The target is a thioredoxin-dependent peroxiredoxin: MIEVGQKAPEFTLQDQNDESVSLASFKGKKVLVYFYPRASTPGCTVQACALRDSKSELNDLNVVVLGISPDTPKKLTNFTNKQDLNFTLLADEDHTVCEAYGVWQLKKFMGRENMGVVRTSFLVNENGDIEHVFNKFKTKDHHEVVLGYLNQ

The starting design is a 66-residue minibinder: EEELEYYLRQAGLEYEELMEFLKEFRKIAKKQGLSRKEMYEDYMDEYEDQFPDEVLKYIKYWFLYN

Modelled complex:
Amino acid sequence: MIEVGQKAPEFTLQDQNDESVSLASFKGKKVLVYFYPRASTPGCTVQACALRDSKSELNDLNVVVLGISPDTPKKLTNFTNKQDLNFTLLADEDHTVCEAYGVWQLKKFMGRENMGVVRTSFLVNENGDIEHVFNKFKTKDHHEVVLGYLNQ
Amino acid sequence: EEELEYYLRQAGLEYEELMEFLKEFRKIAKKQGLSRKEMYEDYMDEYEDQFPDEVLKYIKYWFLYN
């Protein structure tokens, strides 16, 4: 897992509009890079909608939101349209960026093992360094945990 | 039911494995003093990526109404 004080791993990924988005393009702003396992599941939907509804507060704090999952750009387009999302979703189809951030982990389930995304969010400061790691939240309270940190 | 087993098999799961998961999940809620709704809403999100979307719909129904 990437730790506070480290340089945030750089990336360039396709967004839900099939456009390339690079982390480096947001230098000068704080970036909430949040990882979730699969678009349109109930938990991922609750989390994304809460961030959508928090957009005005995040903008006032000069924070950009980037949501990353191993979904295809098409699945992210559908998710965006169905939930009327107002921020950028990025497709990490081969989970390379998830691996670089250390969120692609072995998950155990009913005696079975598979690799998957562990819900984790990283606050990248204006200079591209990791300022904070959010790894203790429920999907329903994620936005409150993030805003709570930002307003302290 | 037959559609549920079809989608479970696509995920490499048996119906009995699903039932075992649901019973254990409910047992944990009881121990923590949580309602079924609270447990589902607060903790099911950790397991959503283990199931196809079609199975997730069945789980919601079973857990909240059974």

The site spans three parts of the target: a loop and helix start from P37 to C44, a strand-and-loop segment from K107 to N114 that presents hydrophobic F109 and M110, and a loop from K138 to K140. The binder initially sets L13, F21, Y47 and F51 against the middle segment, while its acidic side chains pair with target R38, K107, R112, R119 and K140. All structures and binding outcomes here are computed, not measured, so read each as a prediction.

The first candidate carries L34K, which I'd call a predicted winner for binding the target. Neither leucine nor lysine at this binder loop position keeps a steady contact with the target. Elsewhere, binder M44 settles against target P42, and binder E48 adds contact with target G43 and a hydrogen bond to the C44 backbone. Binder D42 and Y43 let go of target K140 and K138, respectively. Any benefit therefore seems indirect. L34K enters the running best.

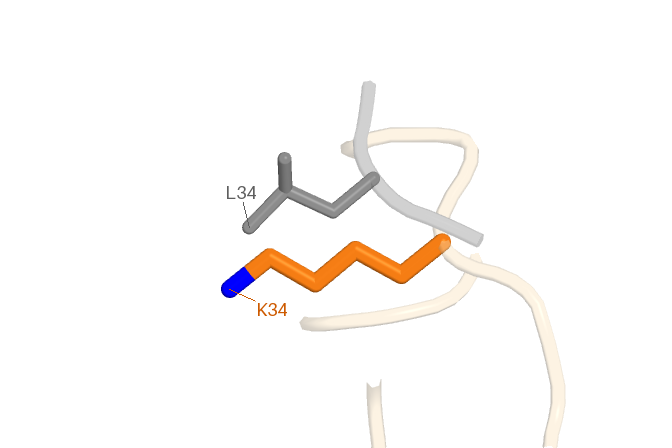
Binder change L34K has no target residue close enough to draw; close-ups show old side chains in gray, new ones in orange and target residues in blue. These views use one predicted model apiece and draw its polar contacts as dashes; the text counts only contacts that most of the models share.

It is through F51L that the binder is next modified, and its predicted affinity rises sharply. Like phenylalanine, leucine in this loop rests against target F109 while its backbone hydrogen-bonds to target R38. Binder L18 now reaches target M110, and the binder's E48 backbone also bonds to R38. The smaller side chain may let its neighbors seat better while preserving the hydrophobic contact. F51L is carried forward.

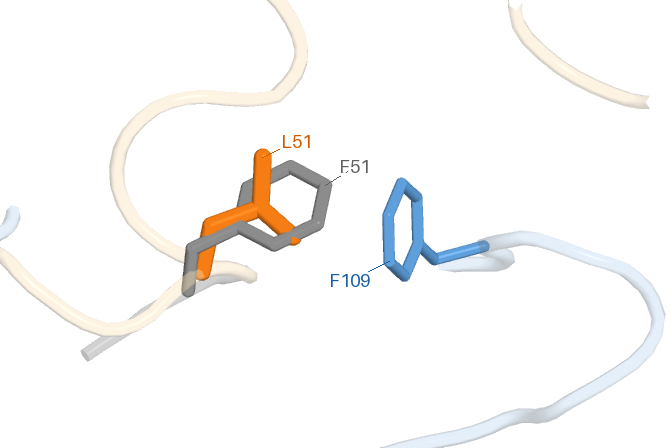
Binder change F51L is shown beside target F109.

Should E17W, Y40M, D45Y and D49Q be made together, recognition of the target is expected to deteriorate severely. The candidate has no reliable modeled placement, so only the old contacts offer clues. Binder E17 and D49 form salt bridges with target R112 and K107, binder D45 hydrogen-bonds to target T139, and binder Y40 only grazes target P42. Stripping acids from a surface that faces basic residues plausibly hurts, though no single change can be blamed.

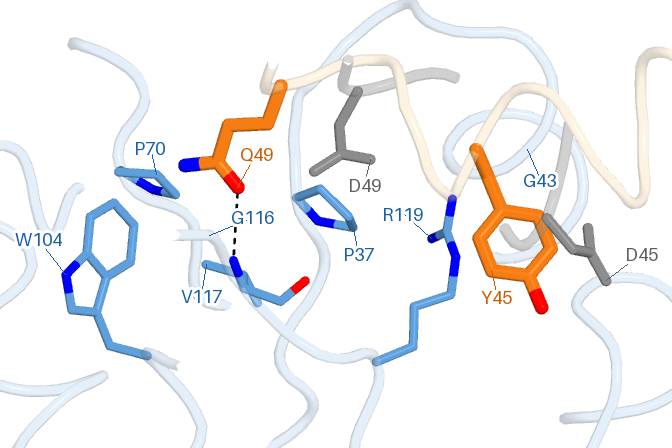
Binder changes D49Q and D45Y appear with target residues including P37, G43 and R119.

Seemingly, the candidate with L18K, E48R, D49L and L56F has far lower predicted affinity than the running best, and its binding geometry is uncertain. In the running best, binder E48 pairs with target R119 and hydrogen-bonds to target T41 and the backbone of G43 and C44. A helix start exposes backbone NH groups that suit a carboxylate, so arginine is probably a poor match. The other changes put a charge beside target M110, remove the partner of target K107 and add bulk near target T41.

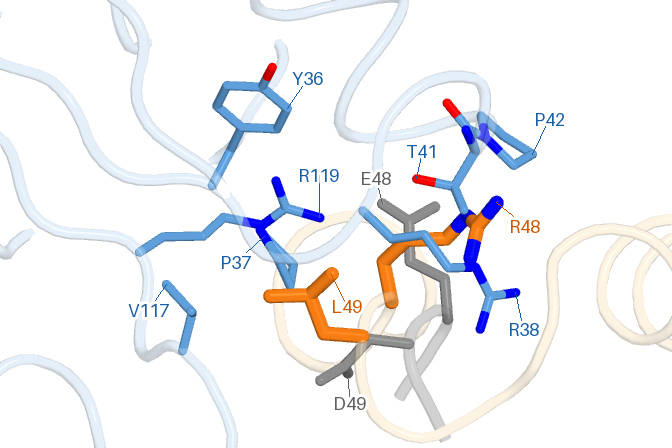
Binder changes E48R and D49L are laid onto the earlier design's pose, near target P37, R38, T41 and R119.

In the candidate with F21Y, D42H, D49N and L51F, the binder's modeled hold on the target is much weaker, and no trustworthy complex emerges. Binder D42, which pairs with target K138 in the running best, loses its negative charge, as does binder D49. F21Y adds a hydroxyl near target F109 and M110. L51F reverses an earlier gain, making it a reasonable suspect, although its share is not isolated here.

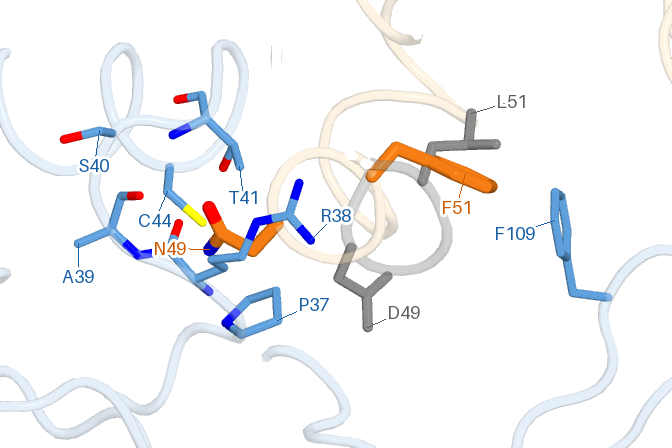
Binder changes D49N and L51F are overlaid on the earlier design's pose, with target P37, R38 and F109 among the residues drawn.

I'd call D42W a predicted loser for binding the target. The aspartate on the binder's third helix forms a salt bridge with target K138, whereas tryptophan finds no lasting partner. Because this change comes alone, it suggests that the charge pair is useful and that a large hydrophobic surface is no substitute here.

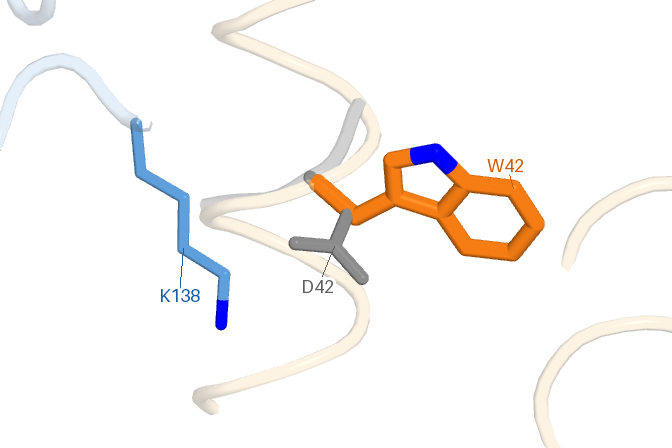
Binder change D42W is shown with target K138.

The binder is next modified through L13F, E17Q, F21Y and Y47S, and its computed affinity falls. Binder F13 keeps leucine's contacts with target F109 and R112 and adds M110, while binder Y21 and S47 still touch their predecessors' partners. However, binder Q17 gives up the salt bridge to target R112, binder Q50 loses its hydrogen bond to target N114, and binder K34 approaches the like-charged target K138. These polar costs may outweigh the added packing.

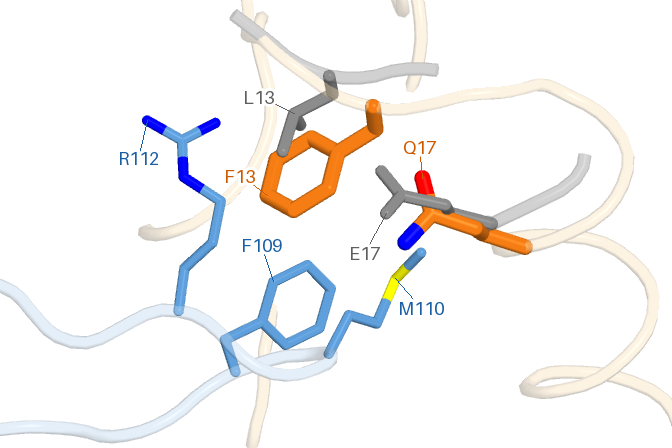
Binder changes L13F and E17Q appear with target F109, M110 and R112.

Should L18F, E41D, Q50F and K60R be made, recognition is predicted to deteriorate. Binder F50 lies along target K107, K108 and F109 but cannot make glutamine's hydrogen bond to N114. The shorter binder D41 hardly reaches target K140, which glutamate holds in a salt bridge. Binder position 18 still meets target M110, and position 60 still has no steady partner. Binder E17 also loses target R112, and the E48 backbone loses target R38, so the likely cost is spread over several polar links.

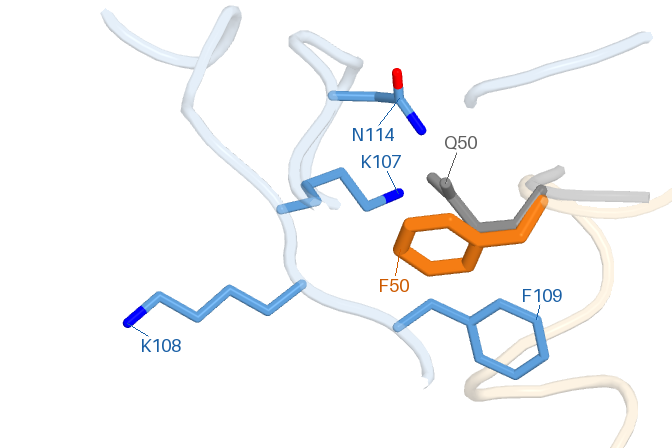
Binder change Q50F is drawn with target K107, K108, F109 and N114.

Seemingly, the L56F candidate's predicted affinity is far below that of the running best. Leucine on the binder's fourth helix nestles against target T41, and with phenylalanine the binder cannot be placed with confidence. The ring may fit poorly among these particular neighbors, but the contacts do not establish why.

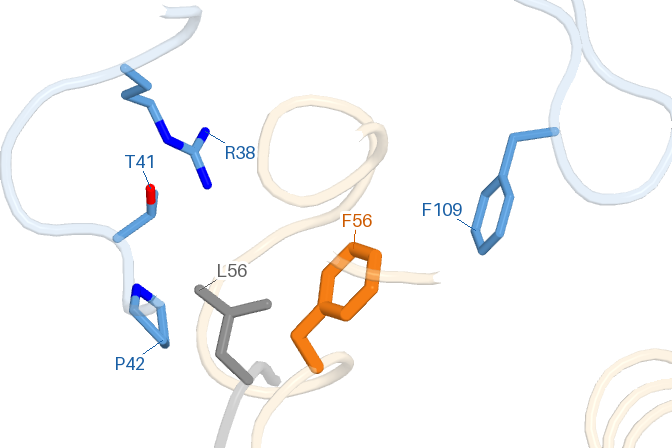
Binder change L56F is shown with target R38, T41, P42 and F109.

In the candidate with L18F, E20D, M39Q and D53Y, the binder's predicted hold is stronger. On the binder's fourth helix, position 53 trades a salt bridge with target R38 for tyrosine packing against target R38, S40 and T41, plus a hydrogen bond to the A39 backbone. Binder F18 stays on target M110, while binder positions 20 and 39 make no steady contact before or after. Tyrosine's broader fit is an appealing explanation, though it is not tested alone. The gain comes despite binder K34 nearing target K138, and all four changes join the running best.

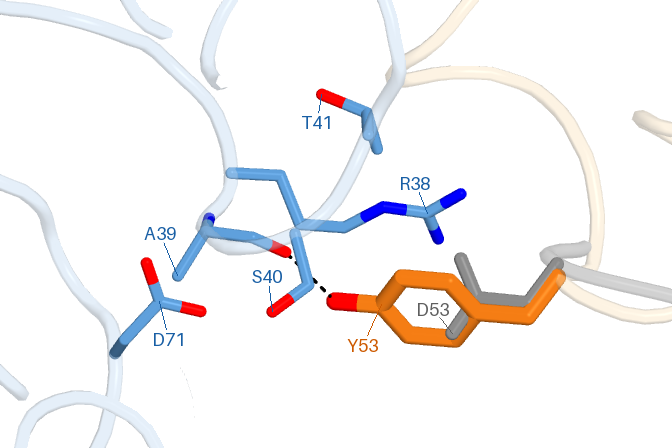
Binder change D53Y appears with target R38, A39, S40, T41 and D71.

I'd call Y47Q a loser for predicted binding. Both side chains reach from the binder's third helix to target F109, so the identity of the partner does not explain the drop. An aromatic ring probably complements that phenylalanine better than a flexible, polar amide does.

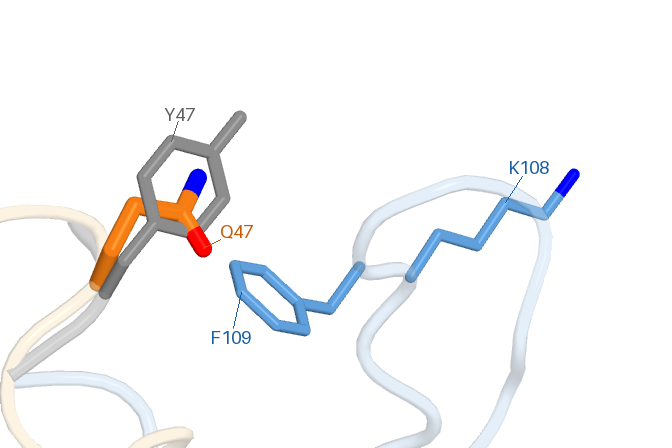
Binder change Y47Q is drawn beside target K108 and F109.

It is through E48H that the binder is now modified, and its expected affinity falls steeply, leaving no dependable bound arrangement. This change isolates the glutamate that links target T41, G43, C44 and R119. Histidine is mostly neutral and differently shaped, so it is unlikely to satisfy both the helix backbone and the arginine.

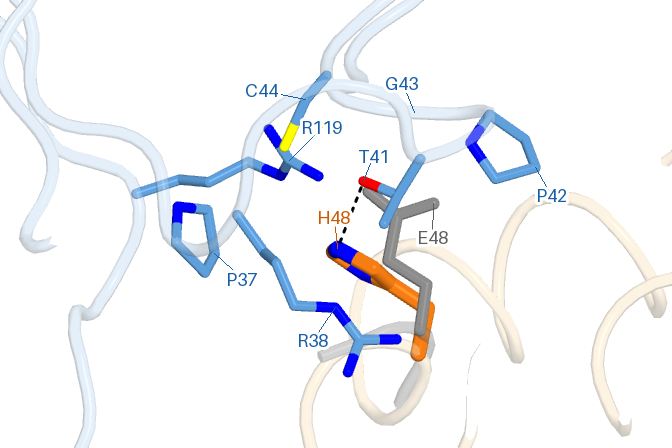
Binder change E48H sits among target residues including T41, G43, C44 and R119.

Should E17D, E41D, Y47K and E48V be made, modeled recognition will deteriorate greatly, with no convincing placement of the binder. The first two changes shorten the acids that reach target R112 and K140, and Y47K removes a ring from target F109. Valine cannot reproduce the side-chain hydrogen bonds or salt bridge of binder E48. That loss echoes E48H, although any of the four may contribute.

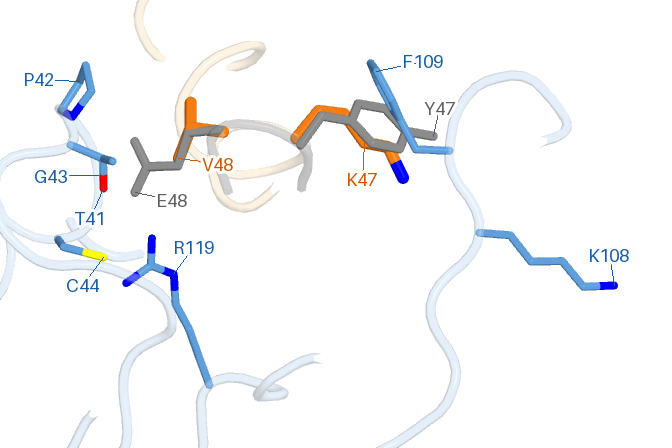
Binder changes E48V and Y47K appear with target residues including T41, C44, F109 and R119.

Seemingly, the candidate with E41D, D49A, Q50H and L56F has about the same computed affinity as the running best. Its salt bridges to target K140 and K107 and hydrogen bond to target N114 disappear. In return, binder A49 stays on target P37 and gains a backbone hydrogen bond to R38, binder F56 touches target P42 as well as T41, and binder K34 is no longer near target K138. Binder H50 remains against target F109. Gains may offset losses, and L56F, so damaging alone earlier, evidently depends on its surroundings. The running best stays as it is.

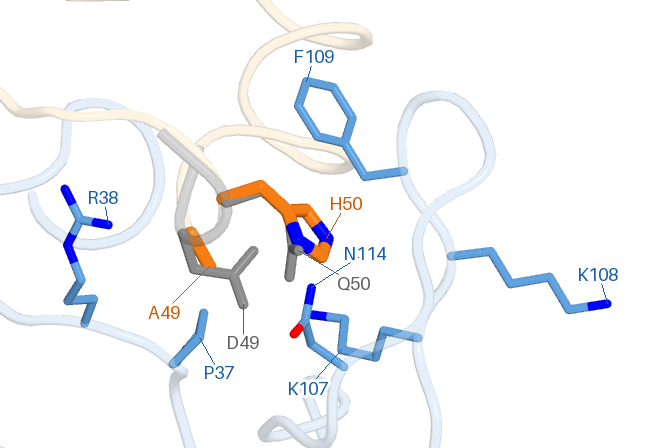
Binder changes D49A and Q50H are shown with target P37, R38, K107, K108, F109 and N114.

In the L51K candidate, the binder's predicted hold is far weaker, and its position on the target is unresolved. Leucine here lies against target F109, with its backbone bonded to target R38. Lysine could offer the same backbone, so the likelier problem is a positive charge in a hydrophobic contact near an arginine.

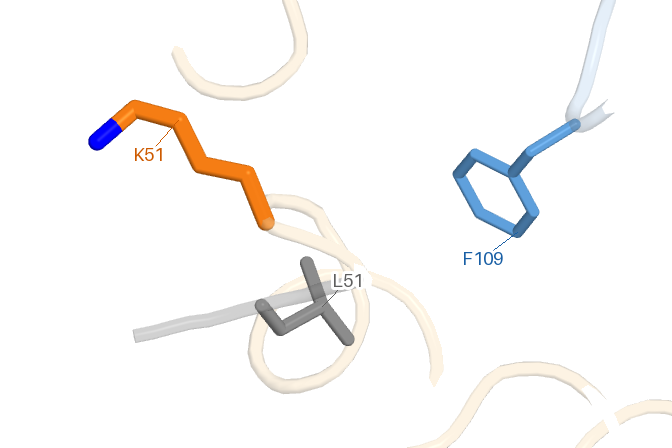
Binder change L51K is drawn with target F109.

I'd call the combination of L13E, E17L, D45S and P52E a heavy predicted loser. Binder E13 takes over the salt bridge to target R112 but abandons leucine's packing against F109, M110 and R112, while binder L17 meets target M110. Binder S45 makes a backbone hydrogen bond to target R119 but loses aspartate's bonds to T139. Binder position 52 only brushes target R38 either way. The losses at target F109 and T139 are plausible causes.

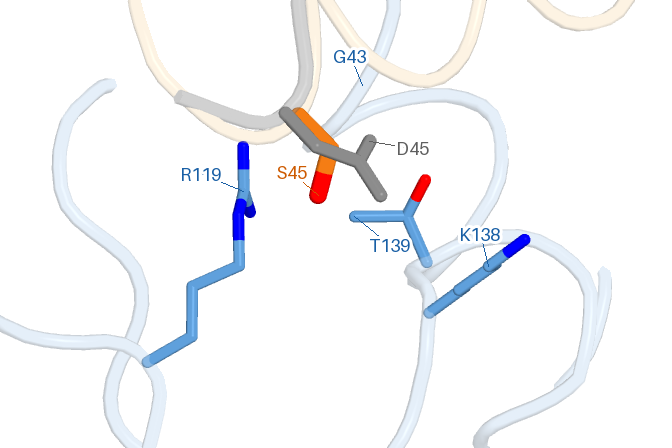
Binder change D45S appears with target G43, R119, K138 and T139.

The overall best design carries L18F, E20D, L34K, M39Q, F51L and D53Y. It is predicted to bind far better than the start, and its interface is modeled with confidence.

Its sequence is: EEELEYYLRQAGLEYEEFMDFLKEFRKIAKKQGKSRKEQYEDYMDEYEDQLPYEVLKYIKYWFLYN

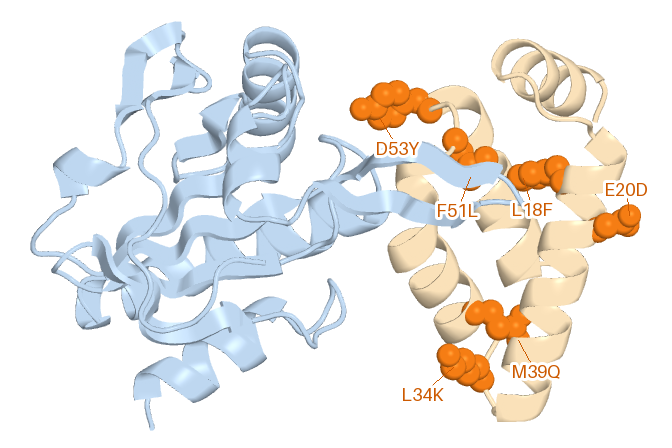
The final complex shows the target in pale blue and the binder in pale orange, with side chains that differ from the start as orange spheres.

For this target, the predictions favor a glutamate at binder position 48, where it meets target R119 and the helix start at G43 and C44. They also favor hydrophobic cover for target F109 and M110: leucine over phenylalanine or lysine at binder position 51, tyrosine over glutamine at 47, and binder L13, F18 and F21 alongside. An aspartate at binder position 42 suits target K138.

With less certainty, because the evidence comes from combined changes, they favor binder Y53 along the target's R38 to T41 loop, binder E17 facing target R112, and binder D45 facing target T139. Binder positions 41, 49, 50 and 56 can change together at little predicted cost, although leucine is the safer choice at 56. The moves to avoid in the binder are replacing E48, putting a positive charge at 51, removing the ring at 47 and trading the acid at 42 for hydrophobic bulk.